The surface that this nanobody covers on its target, a transcription-repair coupling factor from Spirosoma, combines a helical face, a strand and nearby loop residues. Every structure and binding outcome here comes from prediction, not measurement.

Target sequence: MFVHTVFFWLRHPESQDDHQALRAGLEGLKSITDITTAYVGTPAETRRPVIDHSYDFALTLVFADKAAHDAYQVHPGHLAFVDKCSHLWERVQIYDAVS

Starting nanobody: EVQLVESGGGLVQPGGSLRLSCAASGFPSQNPRRAWFRQAPGKEREFVAESRHLVPIEYGASVVGRFTMSRDDSKNTVYLQMNSLRAEDTAVYYCAADLIPSGRDLFDYWGQGTLVTVSS

Predicted complex (target, then binder):
Amino acid sequence: MFVHTVFFWLRHPESQDDHQALRAGLEGLKSITDITTAYVGTPAETRRPVIDHSYDFALTLVFADKAAHDAYQVHPGHLAFVDKCSHLWERVQIYDAVS
Amino acid sequence: EVQLVESGGGLVQPGGSLRLSCAASGFPSQNPRRAWFRQAPGKEREFVAESRHLVPIEYGASVVGRFTMSRDDSKNTVYLQMNSLRAEDTAVYYCAADLIPSGRDLFDYWGQGTLVTVSS
């Protein structure tokens, strides 16, 4: 299993239009067939010093292996998402894990 | 393989102008983020300019109003027009690029640099 987790910080976190646009783009990624399981979320209502809730969106993608992940990275749907939506965020942070 | 190649550096007098170019190849996307940085001897690398798809071009405070960044997507090339040059603009100038924009200084690909010397 290859787990690809991405956290997004919006350039304009006060903009509801930007929130809606990024959410729509992230939800659109779920149709890419290389992905086994996909989740799109926002910070949960948890408050501990160890919990980072400063991001605006979290994307969790599970792949069967690294090859499926690498195919996703160059998939036309993913490239179109980046082209359409990358202007919406200021920062991303990525964590890739294997099991 | 992604490659970035700078050109156009050289010796110029204070108050002069110079235009840098950075040609890119090997990107799977048509709209990579493109940027210019510079590093003077003994100093940290400094942000100069950044072009992101659908975002206004951003400039470093020390160059705003004097430098202009532009793109020619048909040649996969970005330019840095440097006007009103000063001695403190002397540096090696680097272009940078990535597909997934994040932080200002966090780029996947870098050119080897082109030297600009401003001296009287």
């Amino acid at each position: 299993m290859f787990v690809h987790t991405v956290f997004f910080w919006l350039r304009h976190p006060e903009s509801q239009d930007d929130h809606q646009a990024l959410r729509a783009g992230l939800e659109g990624l779920k149709s890419i067939t290389d992905i086994t399981t996909a989740y799109v979320g926002t910070p949960a209502e948890t408050r501990r010093p160890v919990i980072d809730h400063s991001y605006d969106f979290a994307l969790t993608l599970v792949f069967a292996d690294k090859a499926a992940h690498d195919a996703y990275q160059v998939h036309p749907g993913h490239l179109a998402f980046v082209d359409k939506c990358s202007h919406l965020w200021e920062r991303v942070q990525i964590y890739d894990a294997v099991s | 393989e992604v490659q970035l190649v700078e050109s156009g550096g050289g010796l110029v007098q204070p108050g002069g102008s110079l235009r840098l170019s950075c040609a890119a190849s090997g990107f799977p996307s048509q709209n990579p983020r493109r940027a210019w940085f510079r590093q003077a001897p003994g100093k940290e690398r400094e942000f100069v300019a950044e072009s992101r798809h659908l975002v206004p071009i951003e400039y470093g405070a020390s160059v705003v109003g004097r430098f202009t960044m532009s793109r020619d997507d048909s040649k996969n090339t970005v330019y840095l027009q440097m006007n009103s040059l000063r001695a403190e603009d002397t540096a090696v100038y680097y272009c940078a690029a990535d597909l997934i924009p994040s932080g200002r200084d966090l780029f996947d690909y870098w050119g080897q640099g082109t030297l600009v010397t401003v001296s009287s």

Numbering runs sequentially along each chain, not by an antibody scheme. At the start, the binder's CDR1 and CDR2 loops meet target D83 and H87 and their surroundings, while CDR3 runs from target V82 to V92. Each step edits the binder and is compared with the parent sequence, the best design so far.

## Step 1: L54I

Binder L54, in CDR2, packs against target H87. Applied to the parent sequence, L54I is predicted to strongly disfavor binding. No reliable pose emerges. Isoleucine matches leucine in size but branches nearer the backbone, so shape may matter here.

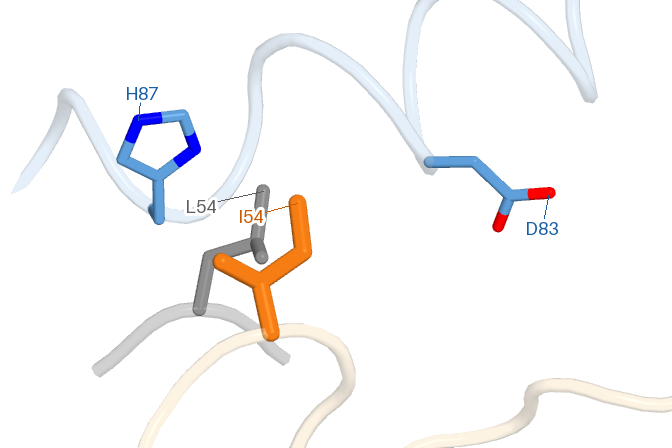
L54I near target D83 and H87, with the old side chain gray, the new one orange and target residues blue. These views use one predicted model apiece and draw its polar contacts as dashes; the text goes by what most predictions agree on, which may be fewer bonds.

## Step 2: L54E

L54E puts an acid in place of the leucine resting on target H87. The modeled complex suggests that it greatly loosens binding. The binder's placement becomes uncertain, perhaps because a carboxylate cannot replace leucine's nonpolar contact with the ring.

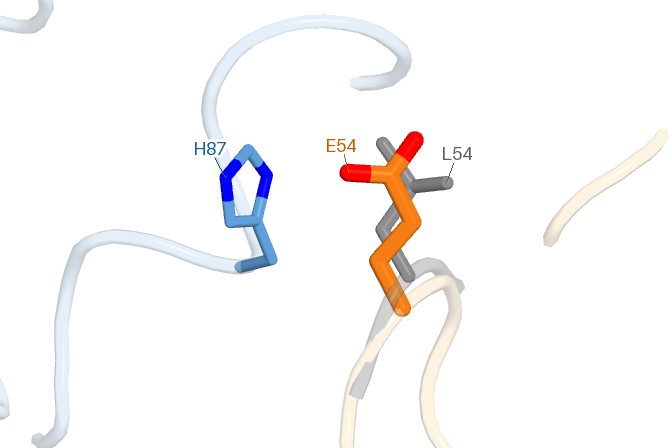
L54E beside target H87.

## Step 3: L54T

L54T gives the same contact with target H87 a small, polar side chain. Put simply, the binder is expected to stick far less tightly. It finds no dependable pose, and threonine may be too short to cover the histidine.

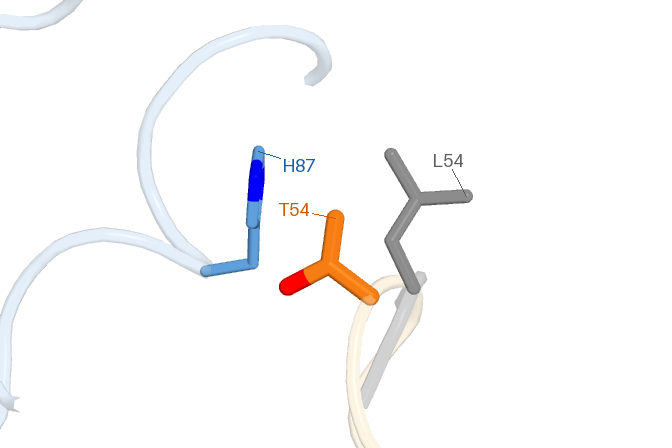
L54T beside target H87, with the variant laid onto the earlier design's pose.

## Step 4: V55A

Binder V55, also in CDR2, touches target R11 and H87. The binder bearing V55A is predicted to stick much worse than the parent sequence. Its docking is unresolved; losing two methyl groups probably leaves too little surface against these residues.

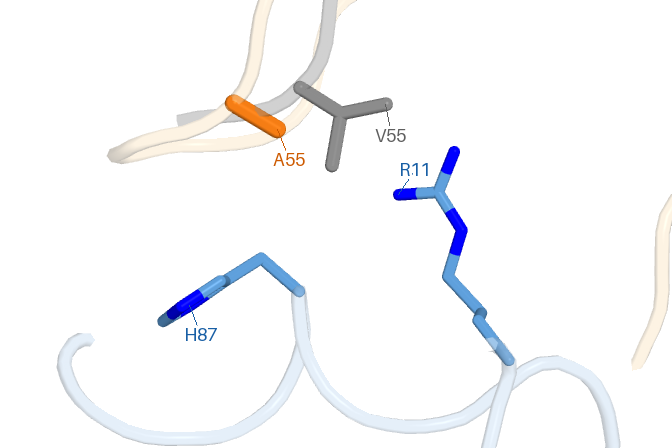
V55A with target R11 and H87.

## Step 5: V55L

V55L lengthens the side chain that meets target R11 and H87. The variant's predicted binding outperforms that of the parent sequence. Leucine keeps both contacts, while binder P28 gains packing on target V74 and binder H53 a hydrogen bond to target D83. The longer side chain plausibly fills the space better and settles the neighboring loops. V55L is carried forward.

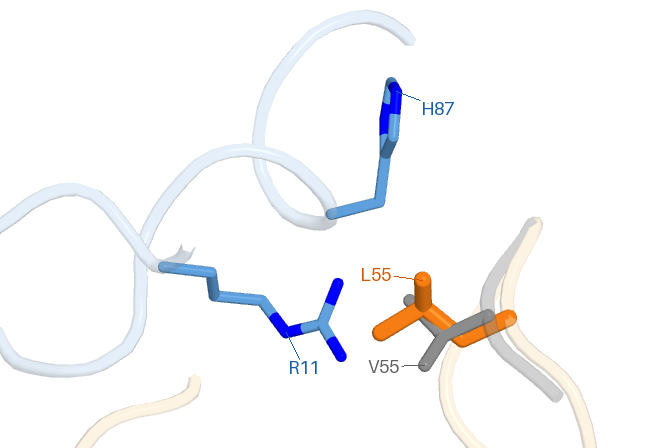
V55L with target R11 and H87.

## Step 6: R52G

Binder R52, in CDR2, hydrogen-bonds to the backbone of target S86 and W89, despite lying near the positive target R11. With R52G, modeled engagement of the target wanes sharply. No convincing pose remains. Glycine has no side chain to make those bonds, which likely outweigh the charge repulsion.

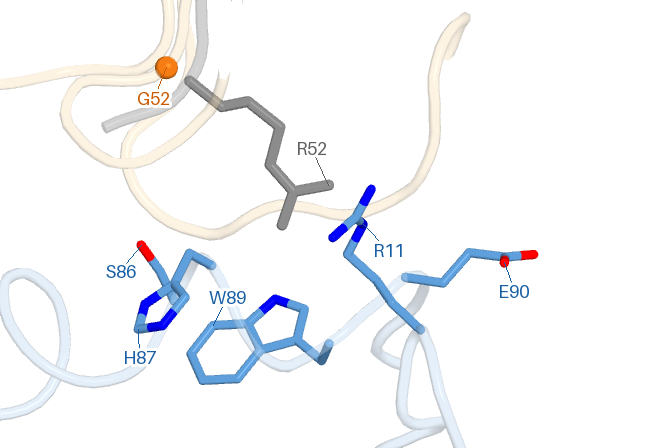
R52G near target R11, S86 and W89, with the variant laid onto the earlier design's pose.

## Step 7: L54T

L54T again replaces the leucine on target H87, now with L55 next door. Applied to this parent sequence, it heavily disfavors predicted binding. The pose is again uncertain, so the larger neighbor apparently cannot compensate.

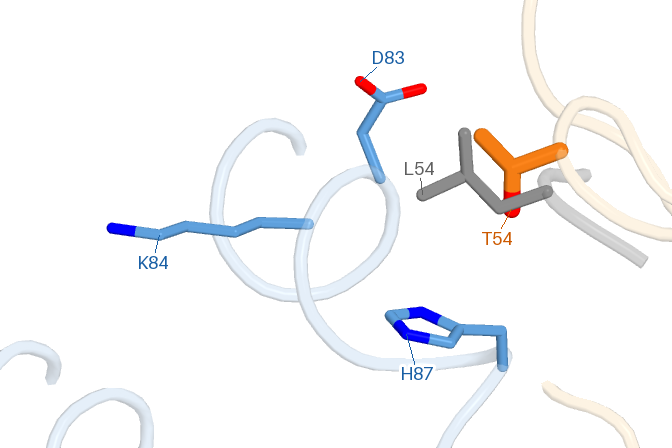
L54T near target D83, K84 and H87, with the variant laid onto the earlier design's pose.

## Step 8: I100M

Binder I100, in CDR3, packs against target V82. The modeled complex suggests that I100M leaves binding about unchanged. Methionine keeps that contact and also reaches target W89, but binder H53 loses its hydrogen bond to target D83. Gain and loss may cancel, and the parent sequence retains I100.

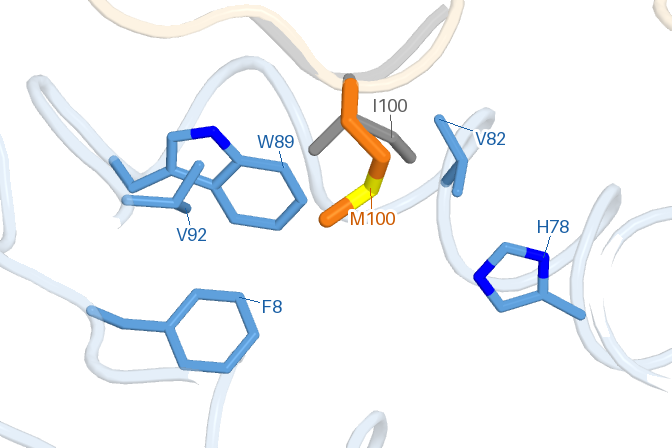
I100M among target F8, H78, V82, W89 and V92.

## Step 9: G103R

Binder G103, in CDR3, only grazes target E90. Put simply, G103R is predicted to make the binder stick more tightly. The arginine packs against target R91, bringing two positive charges close. Arginines can lie along each other through their long chains and flat ends, and that added contact may outweigh the repulsion. G103R joins V55L in the parent sequence.

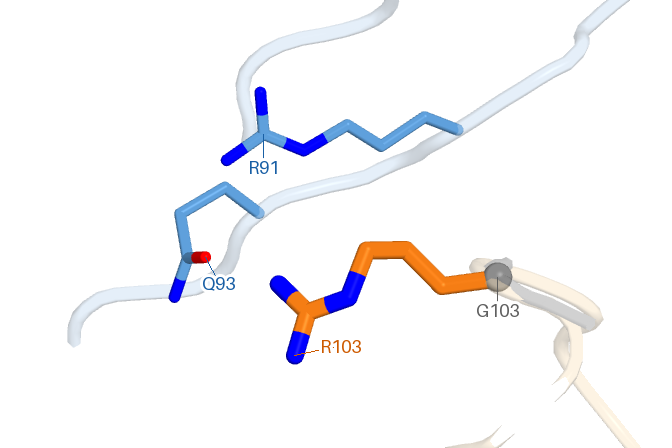
G103R with target R91 and Q93.

## Step 10: L55R

Binder L55 lies against target R11 and H87. The binder bearing L55R is expected to stick far worse than the parent sequence. No trustworthy pose is found. A charge beside target R11 probably suits this spot less than a nonpolar side chain, so the arginine pairing of step 9 is no general rule.

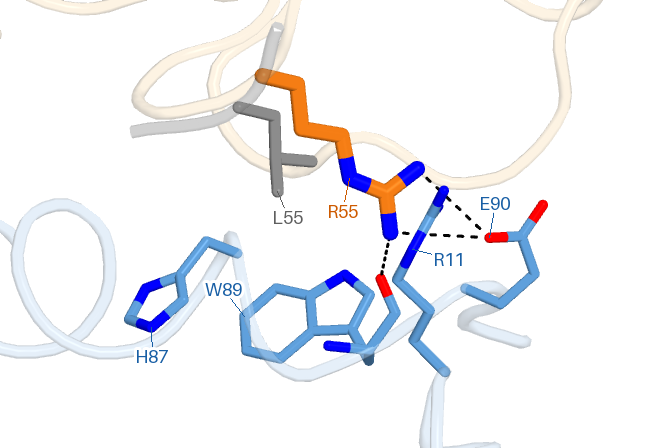
L55R near target R11, H87, W89 and E90.

## Step 11: L54V

L54V shortens the leucine on target H87 while keeping it nonpolar. The variant's computed binding falls far below that of the parent sequence. It has no well-defined pose, which suggests, as isoleucine does, that hydrophobicity alone is insufficient.

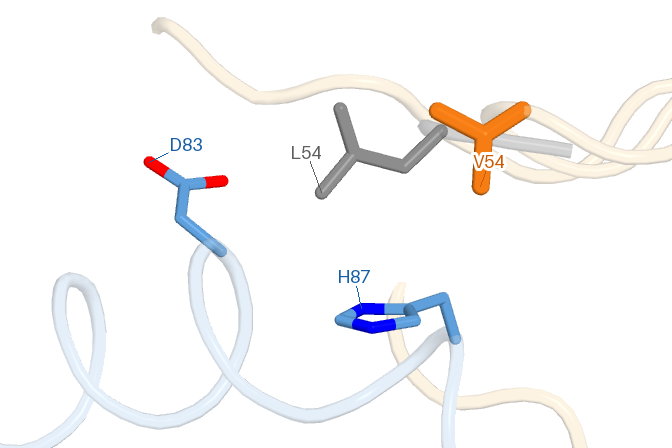
L54V with target D83 and H87.

## Step 12: L54F

L54F offers target H87 an aromatic ring instead of leucine. Predicted engagement of the target drops steeply. The binder is not placed with any certainty; a broad, rigid ring may not fit where leucine does.

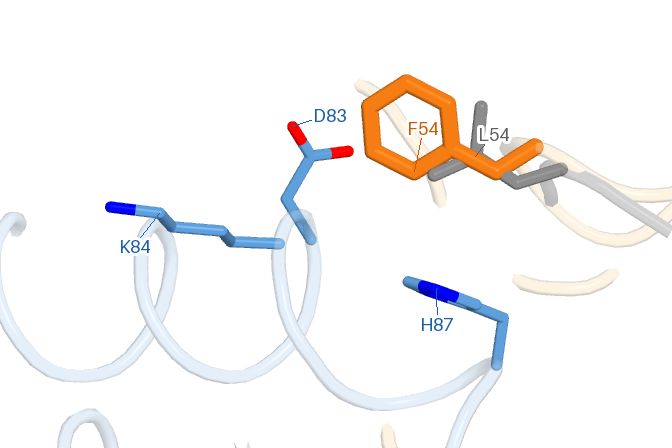
L54F with target D83, K84 and H87.

## Step 13: S102L

Binder S102, in CDR3, hydrogen-bonds to the backbone of target V92. Applied to the parent sequence, S102L is predicted to strongly disfavor binding. Leucine packs on target V92 and I94, and its backbone hydrogen-bonds to that of V92, but binder R103 no longer packs on target R91. The new contacts apparently do not repay the loss of that packing and of the serine hydroxyl.

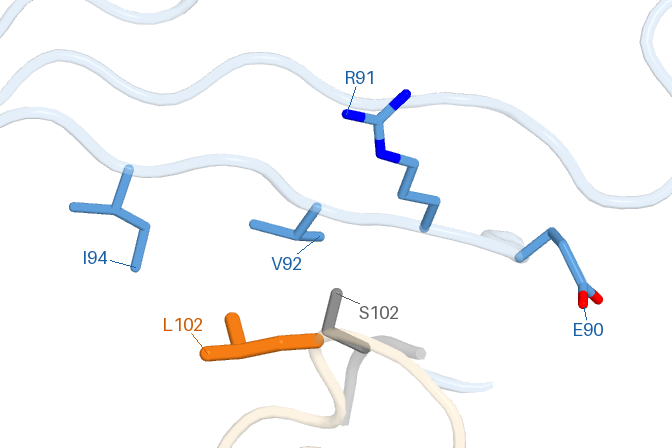
S102L with target E90, R91, V92 and I94.

## Step 14: H53R

Binder H53, in CDR2, rests against target D83. The modeled complex suggests that H53R loosens binding a great deal. Arginine packs on D83, forms a salt bridge with it and hydrogen-bonds to its backbone, yet binder N31 loses its own hydrogen bond to that aspartate. The arginine may displace a more useful partner.

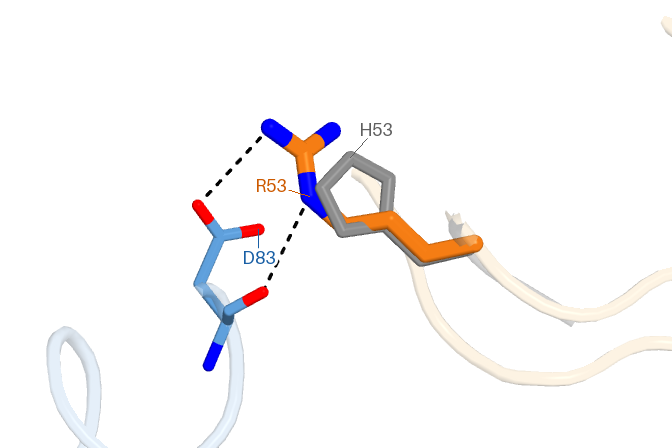
H53R beside target D83.

## Step 15: L54Y

L54Y exchanges the leucine on target H87 for a ring bearing a hydroxyl. Put simply, the binder is predicted to stick much less tightly. Tyrosine still packs on H87, but binder P28 loses contact with target V74. The extra bulk may shift the binder enough to disturb CDR1.

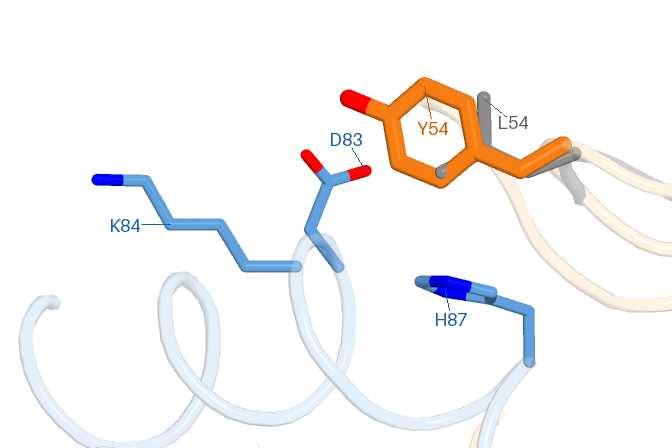
L54Y with target D83, K84 and H87.

## Step 16: N31F

Binder N31, in CDR1, hydrogen-bonds to target D83. The binder bearing N31F is expected to stick worse than the parent sequence. Phenylalanine makes no stable target contact, and the interface rearranges. Binder F27 and S29 replace P28 on target L79, binder P32 replaces I100 on target V82, and binder R103 stops packing on target R91. The new packing may only partly offset the missing hydrogen bond.

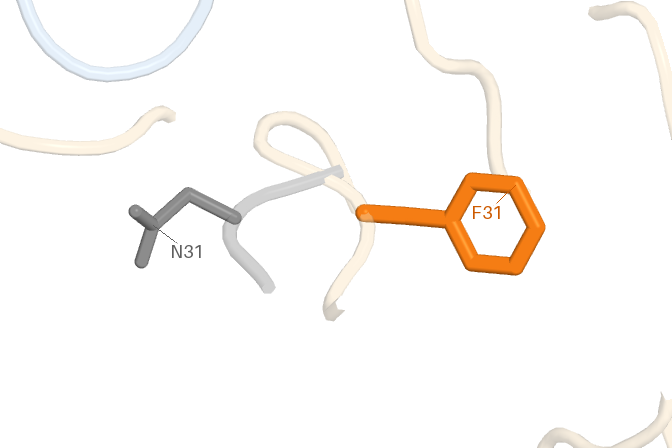
N31F, with the old binder laid onto the new pose and no target residue close enough to draw.

## Step 17: N31I

N31I swaps the amide bonded to target D83 for a branched hydrocarbon. The variant's predicted binding greatly underperforms that of the parent sequence. Isoleucine holds no lasting contact with the target. Binder P28 leaves target L79, and binder S102 loses its bond to the target V92 backbone. Both substitutions suggest that the asparagine helps position the wider interface.

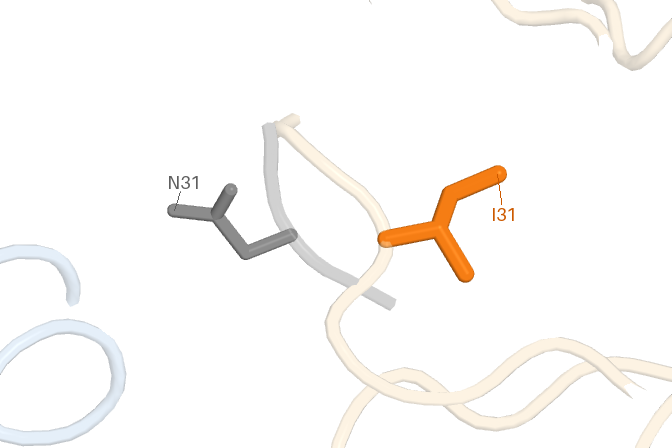
N31I, with the old binder laid onto the new pose and no target residue near enough to show.

## Step 18: P101E

Binder P101, in CDR3, packs on target S86 and makes a backbone hydrogen bond to target W89. With P101E, modeled engagement weakens greatly. No credible pose results. Glutamate adds charge and removes proline's rigidity, and either change could unsettle the loop.

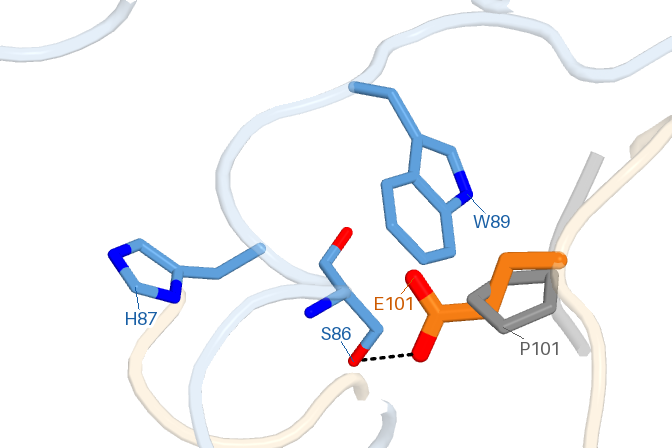
P101E with target S86, H87 and W89.

## Step 19: L54W

L54W sets the largest side chain in place of the leucine on target H87. Applied to the parent sequence, it is predicted to disfavor binding severely. The pose is undetermined, consistent with a site that fits leucine's size and shape closely.

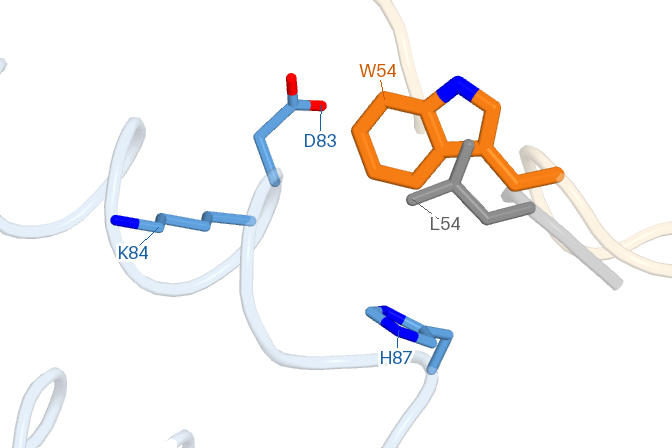
L54W near target D83, K84 and H87, with the variant laid onto the earlier design's pose.

## What the target asks of a binder

The best design is V55L+G103R. Its interface is modeled with confidence, and it is predicted to bind far better than the starting nanobody.

Final sequence: EVQLVESGGGLVQPGGSLRLSCAASGFPSQNPRRAWFRQAPGKEREFVAESRHLLPIEYGASVVGRFTMSRDDSKNTVYLQMNSLRAEDTAVYYCAADLIPSRRDLFDYWGQGTLVTVSS

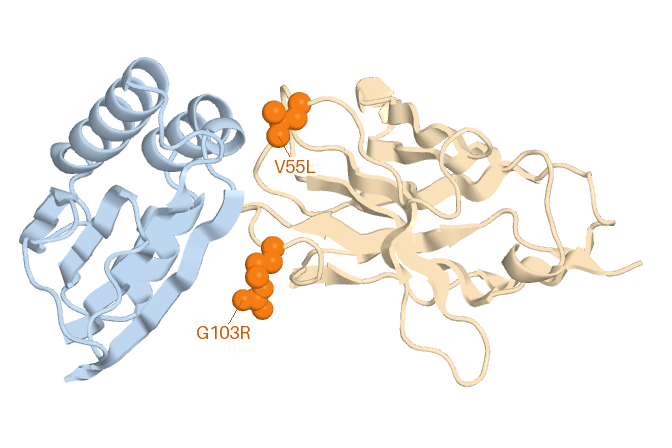
The whole final complex, target pale blue and binder pale orange, with the side chains changed by V55L+G103R as orange spheres.

Around target H87 and R11, the predictions favor leucines at binder positions 54 and 55. Position 54 accepts none of the alternatives tried, while 55 prefers leucine to valine and fares badly with alanine or arginine. They also favor binder R52 for bonding to the target backbone at S86 and W89, and binder N31 and H53 at target D83. Binder P28 adds packing on target V74 and L79, though it is never edited.

In CDR3, the predictions favor isoleucine or methionine at 100 against target V82, proline at 101 against target S86, serine at 102 for the target V92 backbone, and arginine at 103 along target R91. They argue against trading the hydrogen-bonding side chains at binder 31, 52 and 102 for nonpolar ones or glycine, and against placing arginine at 53 or glutamate at 101, however attractive a single new contact may look.